Engineer: The target is a helix-turn-helix domain-containing protein from Cupriavidus, possibly just one domain of it: MKLAEYLDSTKTSQAAFAKLLGVSQGLVYQWIAGKRPISAEQCPVIERITGGAVTCEELNDRVDWAFVRASRVGAPRDAPAKKSGKPKSAAQLDHPEAA

The starting binder is a nanobody: QVQLVESGGGSVQAGGSLRLSCAASGYTSRIVVMGWFRQAPGKEREGVAALIPILDKTYYADSVKGRFTVSLDNAKNTVYLQMNSLKPEDTALYYCAAVLALIPDKLDPKLYDYWGQGTQVTVSA

Modelled complex:
Amino acid sequence: MKLAEYLDSTKTSQAAFAKLLGVSQGLVYQWIAGKRPISAEQCPVIERITGGAVTCEELNDRVDWAFVRASRVGAPRDAPAKKSGKPKSAAQLDHPEAA
Amino acid sequence: QVQLVESGGGSVQAGGSLRLSCAASGYTSRIVVMGWFRQAPGKEREGVAALIPILDKTYYADSVKGRFTVSLDNAKNTVYLQMNSLKPEDTALYYCAAVLALIPDKLDPKLYDYWGQGTQVTVSA
Repeated sequence: MKLAEYLDSTKTSQAAFAKLLGVSQGLVYQWIAGKRPISAEQCPVIERITGGAVTCEELNDRVDWAFVRASRVGAPRDAPAKKSGKPKSAAQLDHPEAA
Repeated sequence: QVQLVESGGGSVQAGGSLRLSCAASGYTSRIVVMGWFRQAPGKEREGVAALIPILDKTYYADSVKGRFTVSLDNAKNTVYLQMNSLKPEDTALYYCAAVLALIPDKLDPKLYDYWGQGTQVTVSA
């Protein structure tokens, strides 16, 4: 999903989104207008705060994200934790991959 | 990890007031939306109120607008639900919830990842 499309779907202004990220509104405007590339360091933050709806690959096509994602080793998280309370914790159903 | 603990439930007569508290601990700086939900016996869990703390922006179910107010004490990582002019139909188990992302419907319980255990509110006629 494009960032602008996501902001529309959540009824979030560019100013509000800038405040959530701790950046200037002008920077968010430049990102959406295509006047400034989104830095590699901001892409994961945006992916996280959008719940995975807007991906690093969508935000910045200059970085080899496949390599970055594949080169991480090691946190053990292969067993889904059983959780009470339910609707869903980090490992759940209609939002399966993002925590 | 985020942990949420509700308190402040109890019994009141119709027209009365209660204030619920939700103390958050753990990765509280990652919380984007906090919400209050309720579930009456035999009914589905429904959204009551929500807050985006960084934006100081609040959302209310139509059934509680003008009667309930959500607020935040940042220093204590505690969200409050002030419930005024209570009605018997407000009787329910009240839950605090949180999510670490911006969501389209702030009152949809399916979009929240972290939940407290609930606190009972009973309003007698």

Where does it sit?

Analyst: The site takes in the target's helical residues Y6, S9, T10, A16, F17, K19, L20 and R48 to T50, along with the loop residues K11, T12 and G51. Numbering is sequential along each chain, with no antibody scheme. Every structure and binding effect here is a computational prediction, not a measurement.

Engineer: What does I52L do in the binder's CDR2?

Analyst: I52 only grazes the target's L20, and the mutation is predicted to be neutral. Leucine makes no lasting contact. The pose shifts, with the binder's L102 picking up packing on the target's I49 as V32 loses it, so the changes may cancel. The starting design remains the baseline.

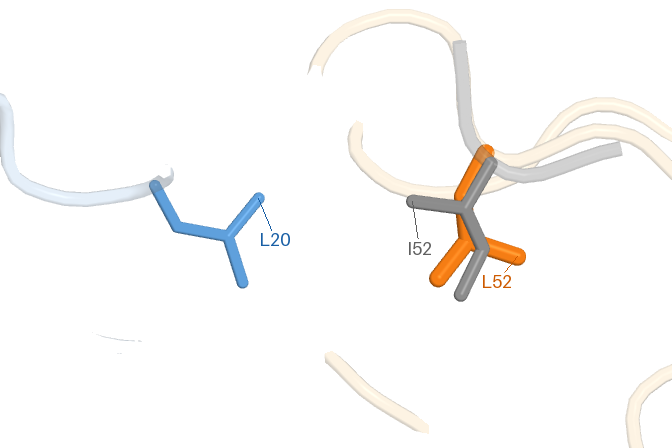
I52L near the target's L20, with the old side chain gray, the new one orange and target residues blue. These views use one predicted model apiece and draw its polar contacts as dashes; some don't hold up in repeat predictions, and the text doesn't count them.

Engineer: And I54N/L102V?

Analyst: I54 rests on the target's K19 and L20. L102, in CDR3, packs against the target's T10, T12 and L20, and its backbone hydrogen-bonds to Y6 and I49. The pair is a predicted loss, with no reliable pose. A polar residue at 54 and a shorter one at 102 could each weaken hydrophobic packing, but their effects can't be separated.

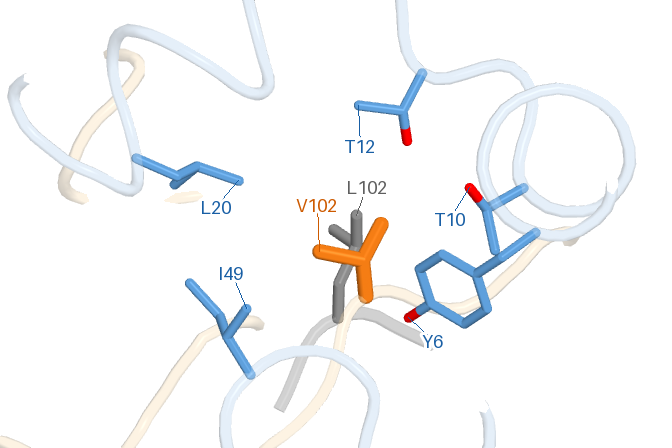
L102V with the target's Y6, T10, T12, L20 and I49.

Engineer: L55 lies against the target's A16, K19 and L20. What about L55W?

Analyst: It comes out behind in the prediction. Tryptophan packs on T12, A16 and L20 and hydrogen-bonds to the A16 backbone, but leaves K19. The binder also moves, taking V32 off the target's I49. The rigid ring probably fits only at a cost elsewhere.

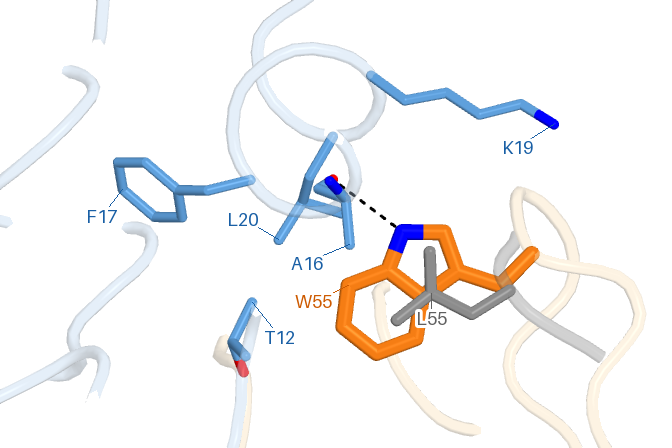
L55W with the target's T12, A16, K19 and L20.

Engineer: How does I54D/L55I fare?

Analyst: Both original residues cover the target's K19 and L20, and L55 also reaches A16. The variant is expected to hurt, and its placement is uncertain. Aspartate might pair with K19, but burying a charge beside L20 would be costly. Isoleucine's different branching could also be responsible.

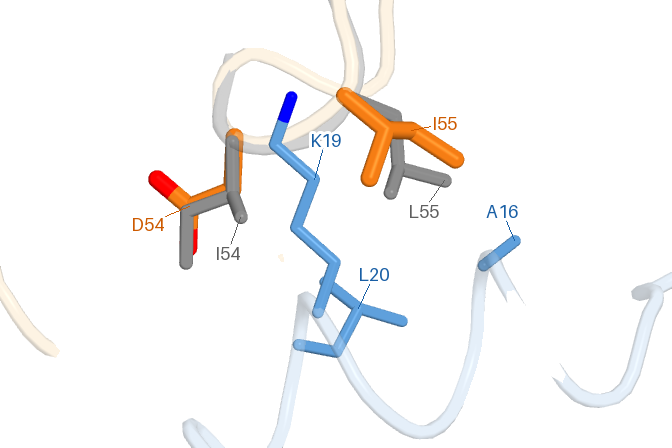
I54D/L55I with the target's A16, K19 and L20.

Engineer: What happens with V33I/A101I?

Analyst: V33, in CDR1, has no stable target contact, while A101, in CDR3, just brushes the target's stretch from R48 to G51. This is a predicted gain and becomes the baseline. I101 packs on I49 and G51, while I33 still makes no steady contact. The pose adjusts, and the binder loses V32's packing on I49 and L102's on T12. Filling space at 101 is a plausible explanation, though I33 could contribute indirectly.

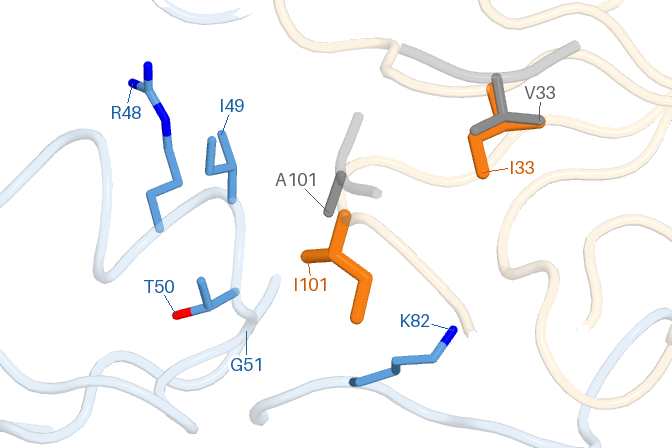
V33I/A101I with the target's R48, I49, T50 and G51.

Engineer: From there, I54F/L55M?

Analyst: In this baseline, I54 contacts the target's K19 and L20, and L55 contacts A16 and K19. The predicted effect is strongly negative, and no trustworthy pose emerges. Both replacements are hydrophobic like the originals, so polarity offers no explanation. The pair may not fit the loop as it stands.

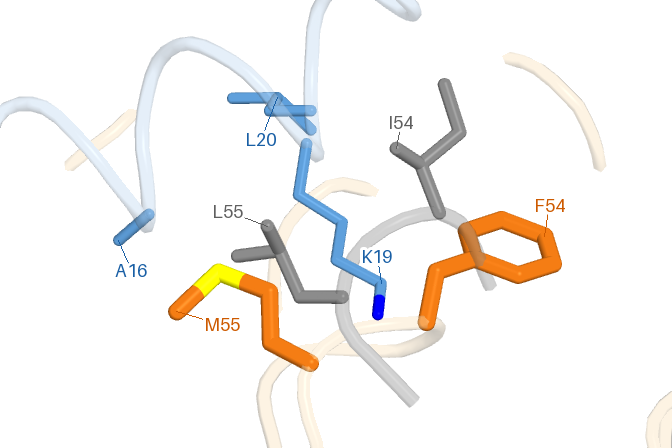
I54F/L55M with the target's A16, K19 and L20.

Engineer: And I52P/I54F?

Analyst: I52 now has no steady contact, and I54 still sits on the target's K19 and L20. The variant comes out ahead in the prediction, so both mutations carry forward. F54 spans A16, K19 and L20. In the shifted pose, the binder's L102 regains T12 and P104 meets T10, while L55 leaves K19. P52 stays off the target, but proline restricts the backbone and may shape CDR2 so the ring can lie against the helix.

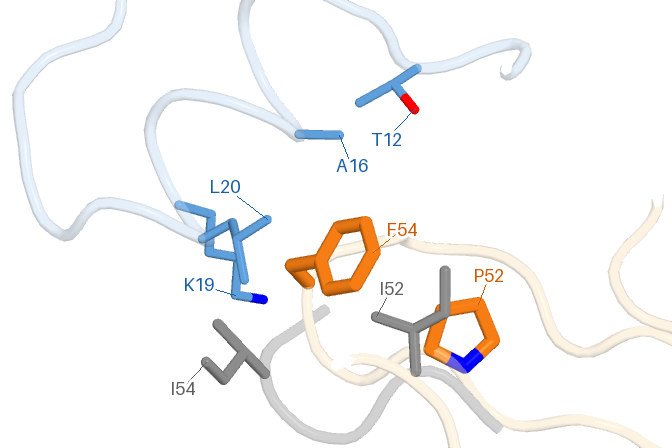
I52P/I54F with the target's T12, A16, K19 and L20.

Engineer: F54 covers that helix, and I101 touches the target's I49 and G51. What does F54M/I101L do?

Analyst: It is a large predicted loss. L101 keeps the same partners, but M54 holds only L20, and the pose moves, bringing the binder's D56 against the target's K19. Losing the ring's broad coverage is the visible suspect, although leucine's shape at 101 may matter too.

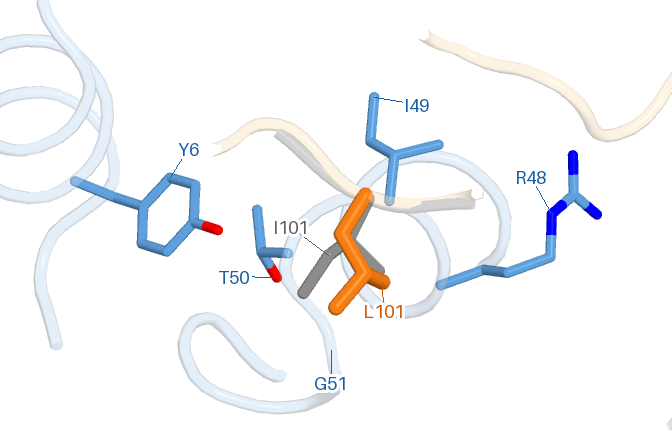
I101L with the target's Y6, R48, I49, T50 and G51.

Engineer: What about L55Y/P104F?

Analyst: L55 now barely reaches the target's A16, and P104, in CDR3, rests on T10. The pair is predicted to be strongly deleterious. Y55 finds no steady partner, and in an altered pose F104 packs on K88 and S89 in the target's tail. Removing proline may loosen CDR3, or tyrosine may fit poorly, as tryptophan seems to at 55.

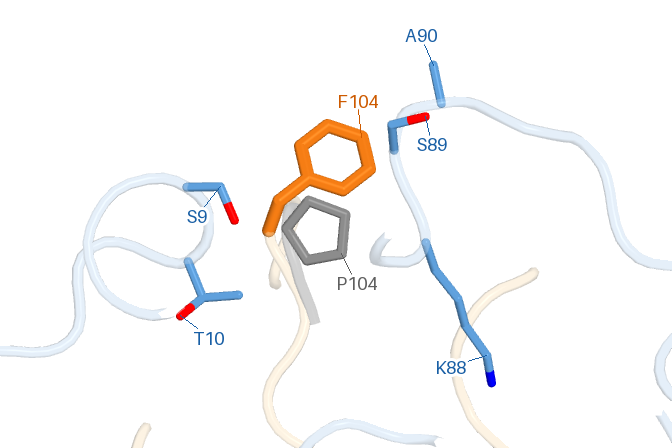
P104F with the target's S9, T10, K88 and S89, the old binder overlaid on the new pose.

Engineer: And L55M alone, replacing that faint contact with the target's A16?

Analyst: The predicted effect is positive, and M55 joins the baseline. It packs on the target's T12, which its flexible, unbranched chain probably reaches easily. This design differs from the earlier I54F/L55M variant only by having P52, so the proline appears to be what lets that pair work.

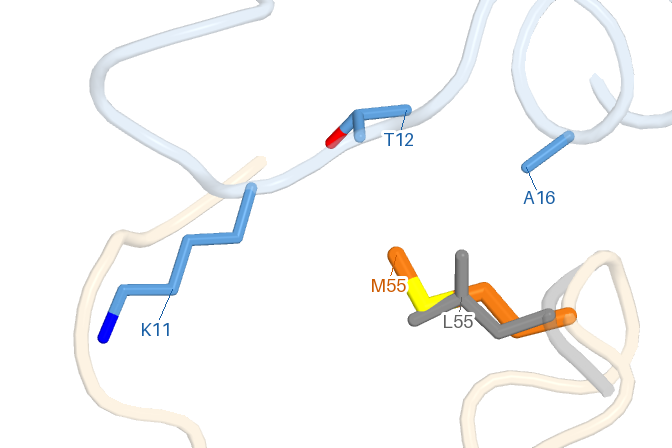
L55M with the target's K11, T12 and A16, the old binder overlaid on the new pose.

Engineer: How about I101R/Y114R?

Analyst: I101 packs on the target's I49 and G51, while Y114, at the end of CDR3, has no regular contact. The prediction is essentially unchanged, and the baseline stays. R101 keeps both partners, and R114 gains none. Arginine's hydrocarbon stem may stand in for isoleucine while its charge remains exposed.

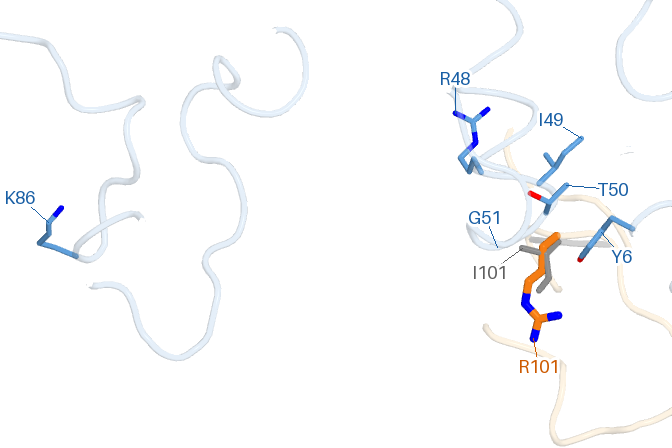
I101R with the target's Y6, R48, I49, T50 and G51.

Engineer: The binder's I103 hardly touches the target's T10. What does I103P do?

Analyst: It falls far behind in the prediction, with no dependable pose. So slight a contact doesn't explain that. Proline removes a backbone NH and restricts the chain, which may distort CDR3 right beside L102 and its backbone hydrogen bonds.

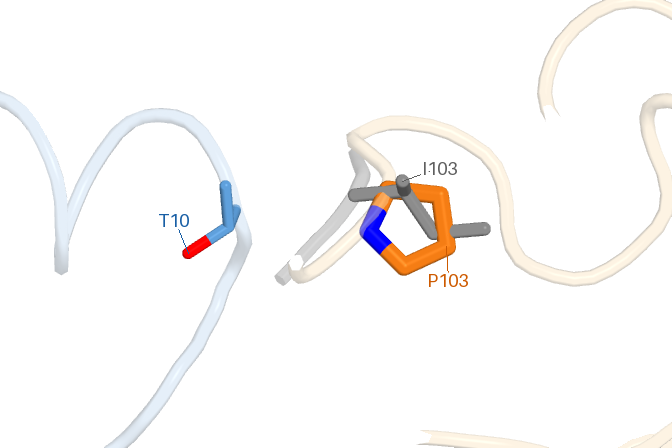
I103P with the target's T10, the variant overlaid on the earlier design's pose.

Engineer: And R30Y/L100V?

Analyst: R30, in CDR1, packs on the target's R48 despite their like charges, and L100, in CDR3, skims R48 and I49. The pair is predicted to be neutral, so it isn't kept. The pose shifts, but Y30 still packs on R48 and V100 remains peripheral. Removing the repulsion brings no net benefit here, perhaps because solvent already screens it.

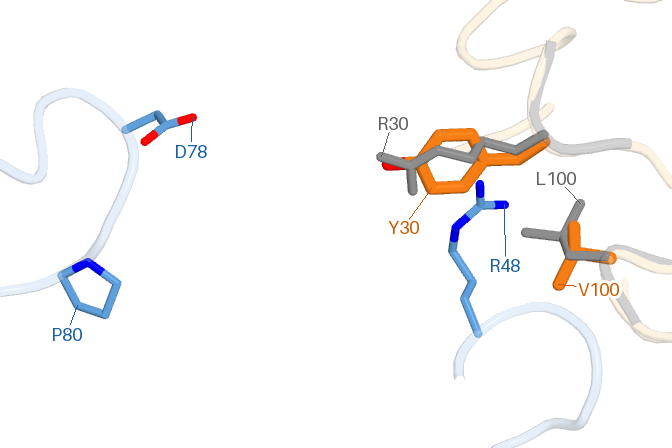
R30Y/L100V with the target's R48, D78 and P80.

Engineer: What if F54R replaces the ring lying across the target's A16, K19 and L20?

Analyst: That is expected to hurt. Arginine packs on L20 and hydrogen-bonds to its backbone, but gives up A16 and K19. The binder's M55 trades T12 for A16 and L20, and D56 meets K19. The hydrogen bond apparently can't replace the ring's packing, and a positive charge near K19 may add to the cost.

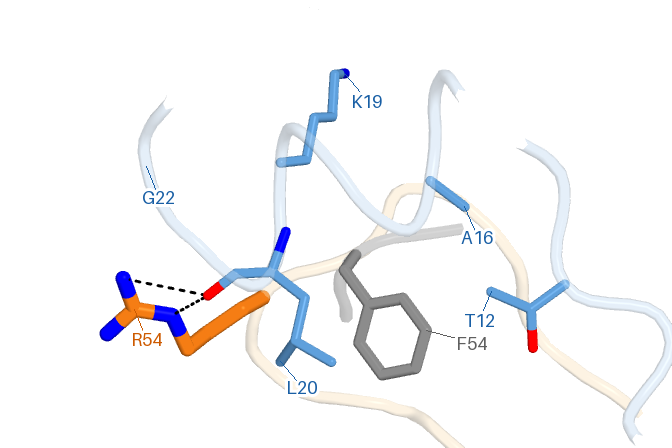
F54R with the target's T12, A16, K19, L20 and G22.

Engineer: In CDR3, K106 hydrogen-bonds to the backbone of the target's T10. How does K106L fare?

Analyst: It is a predicted loss. Leucine makes no steady contact, and the pose shifts. Its side chain can't donate a hydrogen bond, so this edge of the interface probably loses a tether.

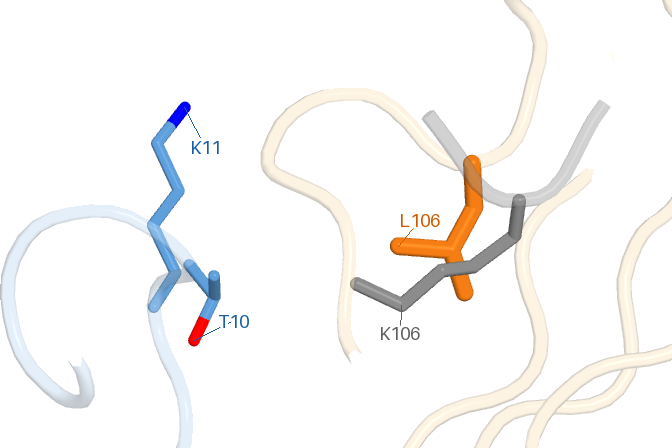
K106L with the target's T10 and K11.

Engineer: What about R30N/V32P in CDR1?

Analyst: R30 lies against the target's R48, and in this baseline V32 packs on L20 and I49. The predicted effect is sharply negative. N30 touches R48 and I49, but P32 has no stable contact, and the binder moves, bringing M55 onto the target's A16. Lost hydrophobic packing or a bent loop at 32 seems likely, though asparagine may share the blame.

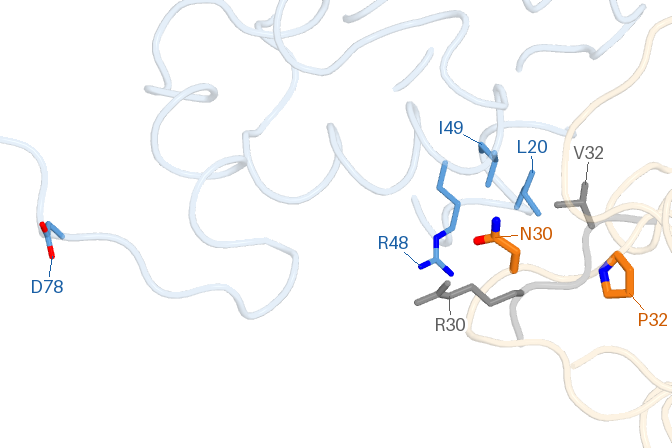
R30N/V32P with the target's L20, R48, I49 and D78.

Engineer: Which design is best overall?

Analyst: The one carrying V33I/I52P/I54F/L55M/A101I. It comes out far ahead of the start in the prediction, with a confidently modelled interface. Its sequence is: QVQLVESGGGSVQAGGSLRLSCAASGYTSRIVIMGWFRQAPGKEREGVAALPPFMDKTYYADSVKGRFTVSLDNAKNTVYLQMNSLKPEDTALYYCAAVLILIPDKLDPKLYDYWGQGTQVTVSA

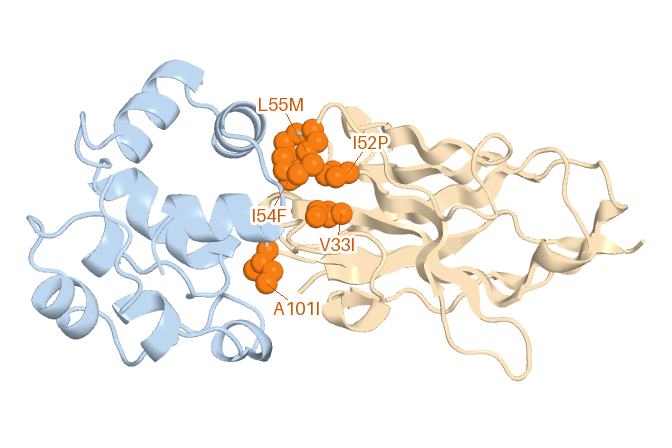
The final complex, with the target pale blue, the binder pale orange and side chains that differ from the start as orange spheres.

Engineer: So what does this target want from a binder?

Analyst: The predictions favor hydrophobic coverage around the target's L20 and I49, secured by hydrogen bonds. The binder's L102 is central, packing on Y6, T10, T12, F17 and L20 while its backbone bonds to Y6 and I49. CDR2 does best with an aromatic F54 across A16, K19 and L20, a flexible M55 on T12, and P52 supporting them. V32 supplies a small hydrophobic contact with L20 and I49. Position 101 seems to suit a side chain long enough to reach I49 and G51, whether isoleucine or arginine. At the target's T10, the predictions favor keeping P104 for packing and K106 as a hydrogen-bond donor.

They disfavor arginine at 54, tryptophan at 55, proline at 103 and leucine at 106. Other polar residues at 54, tyrosine at 55, valine at 102 and proline at 32 are suspect too, though each appears only alongside another mutation.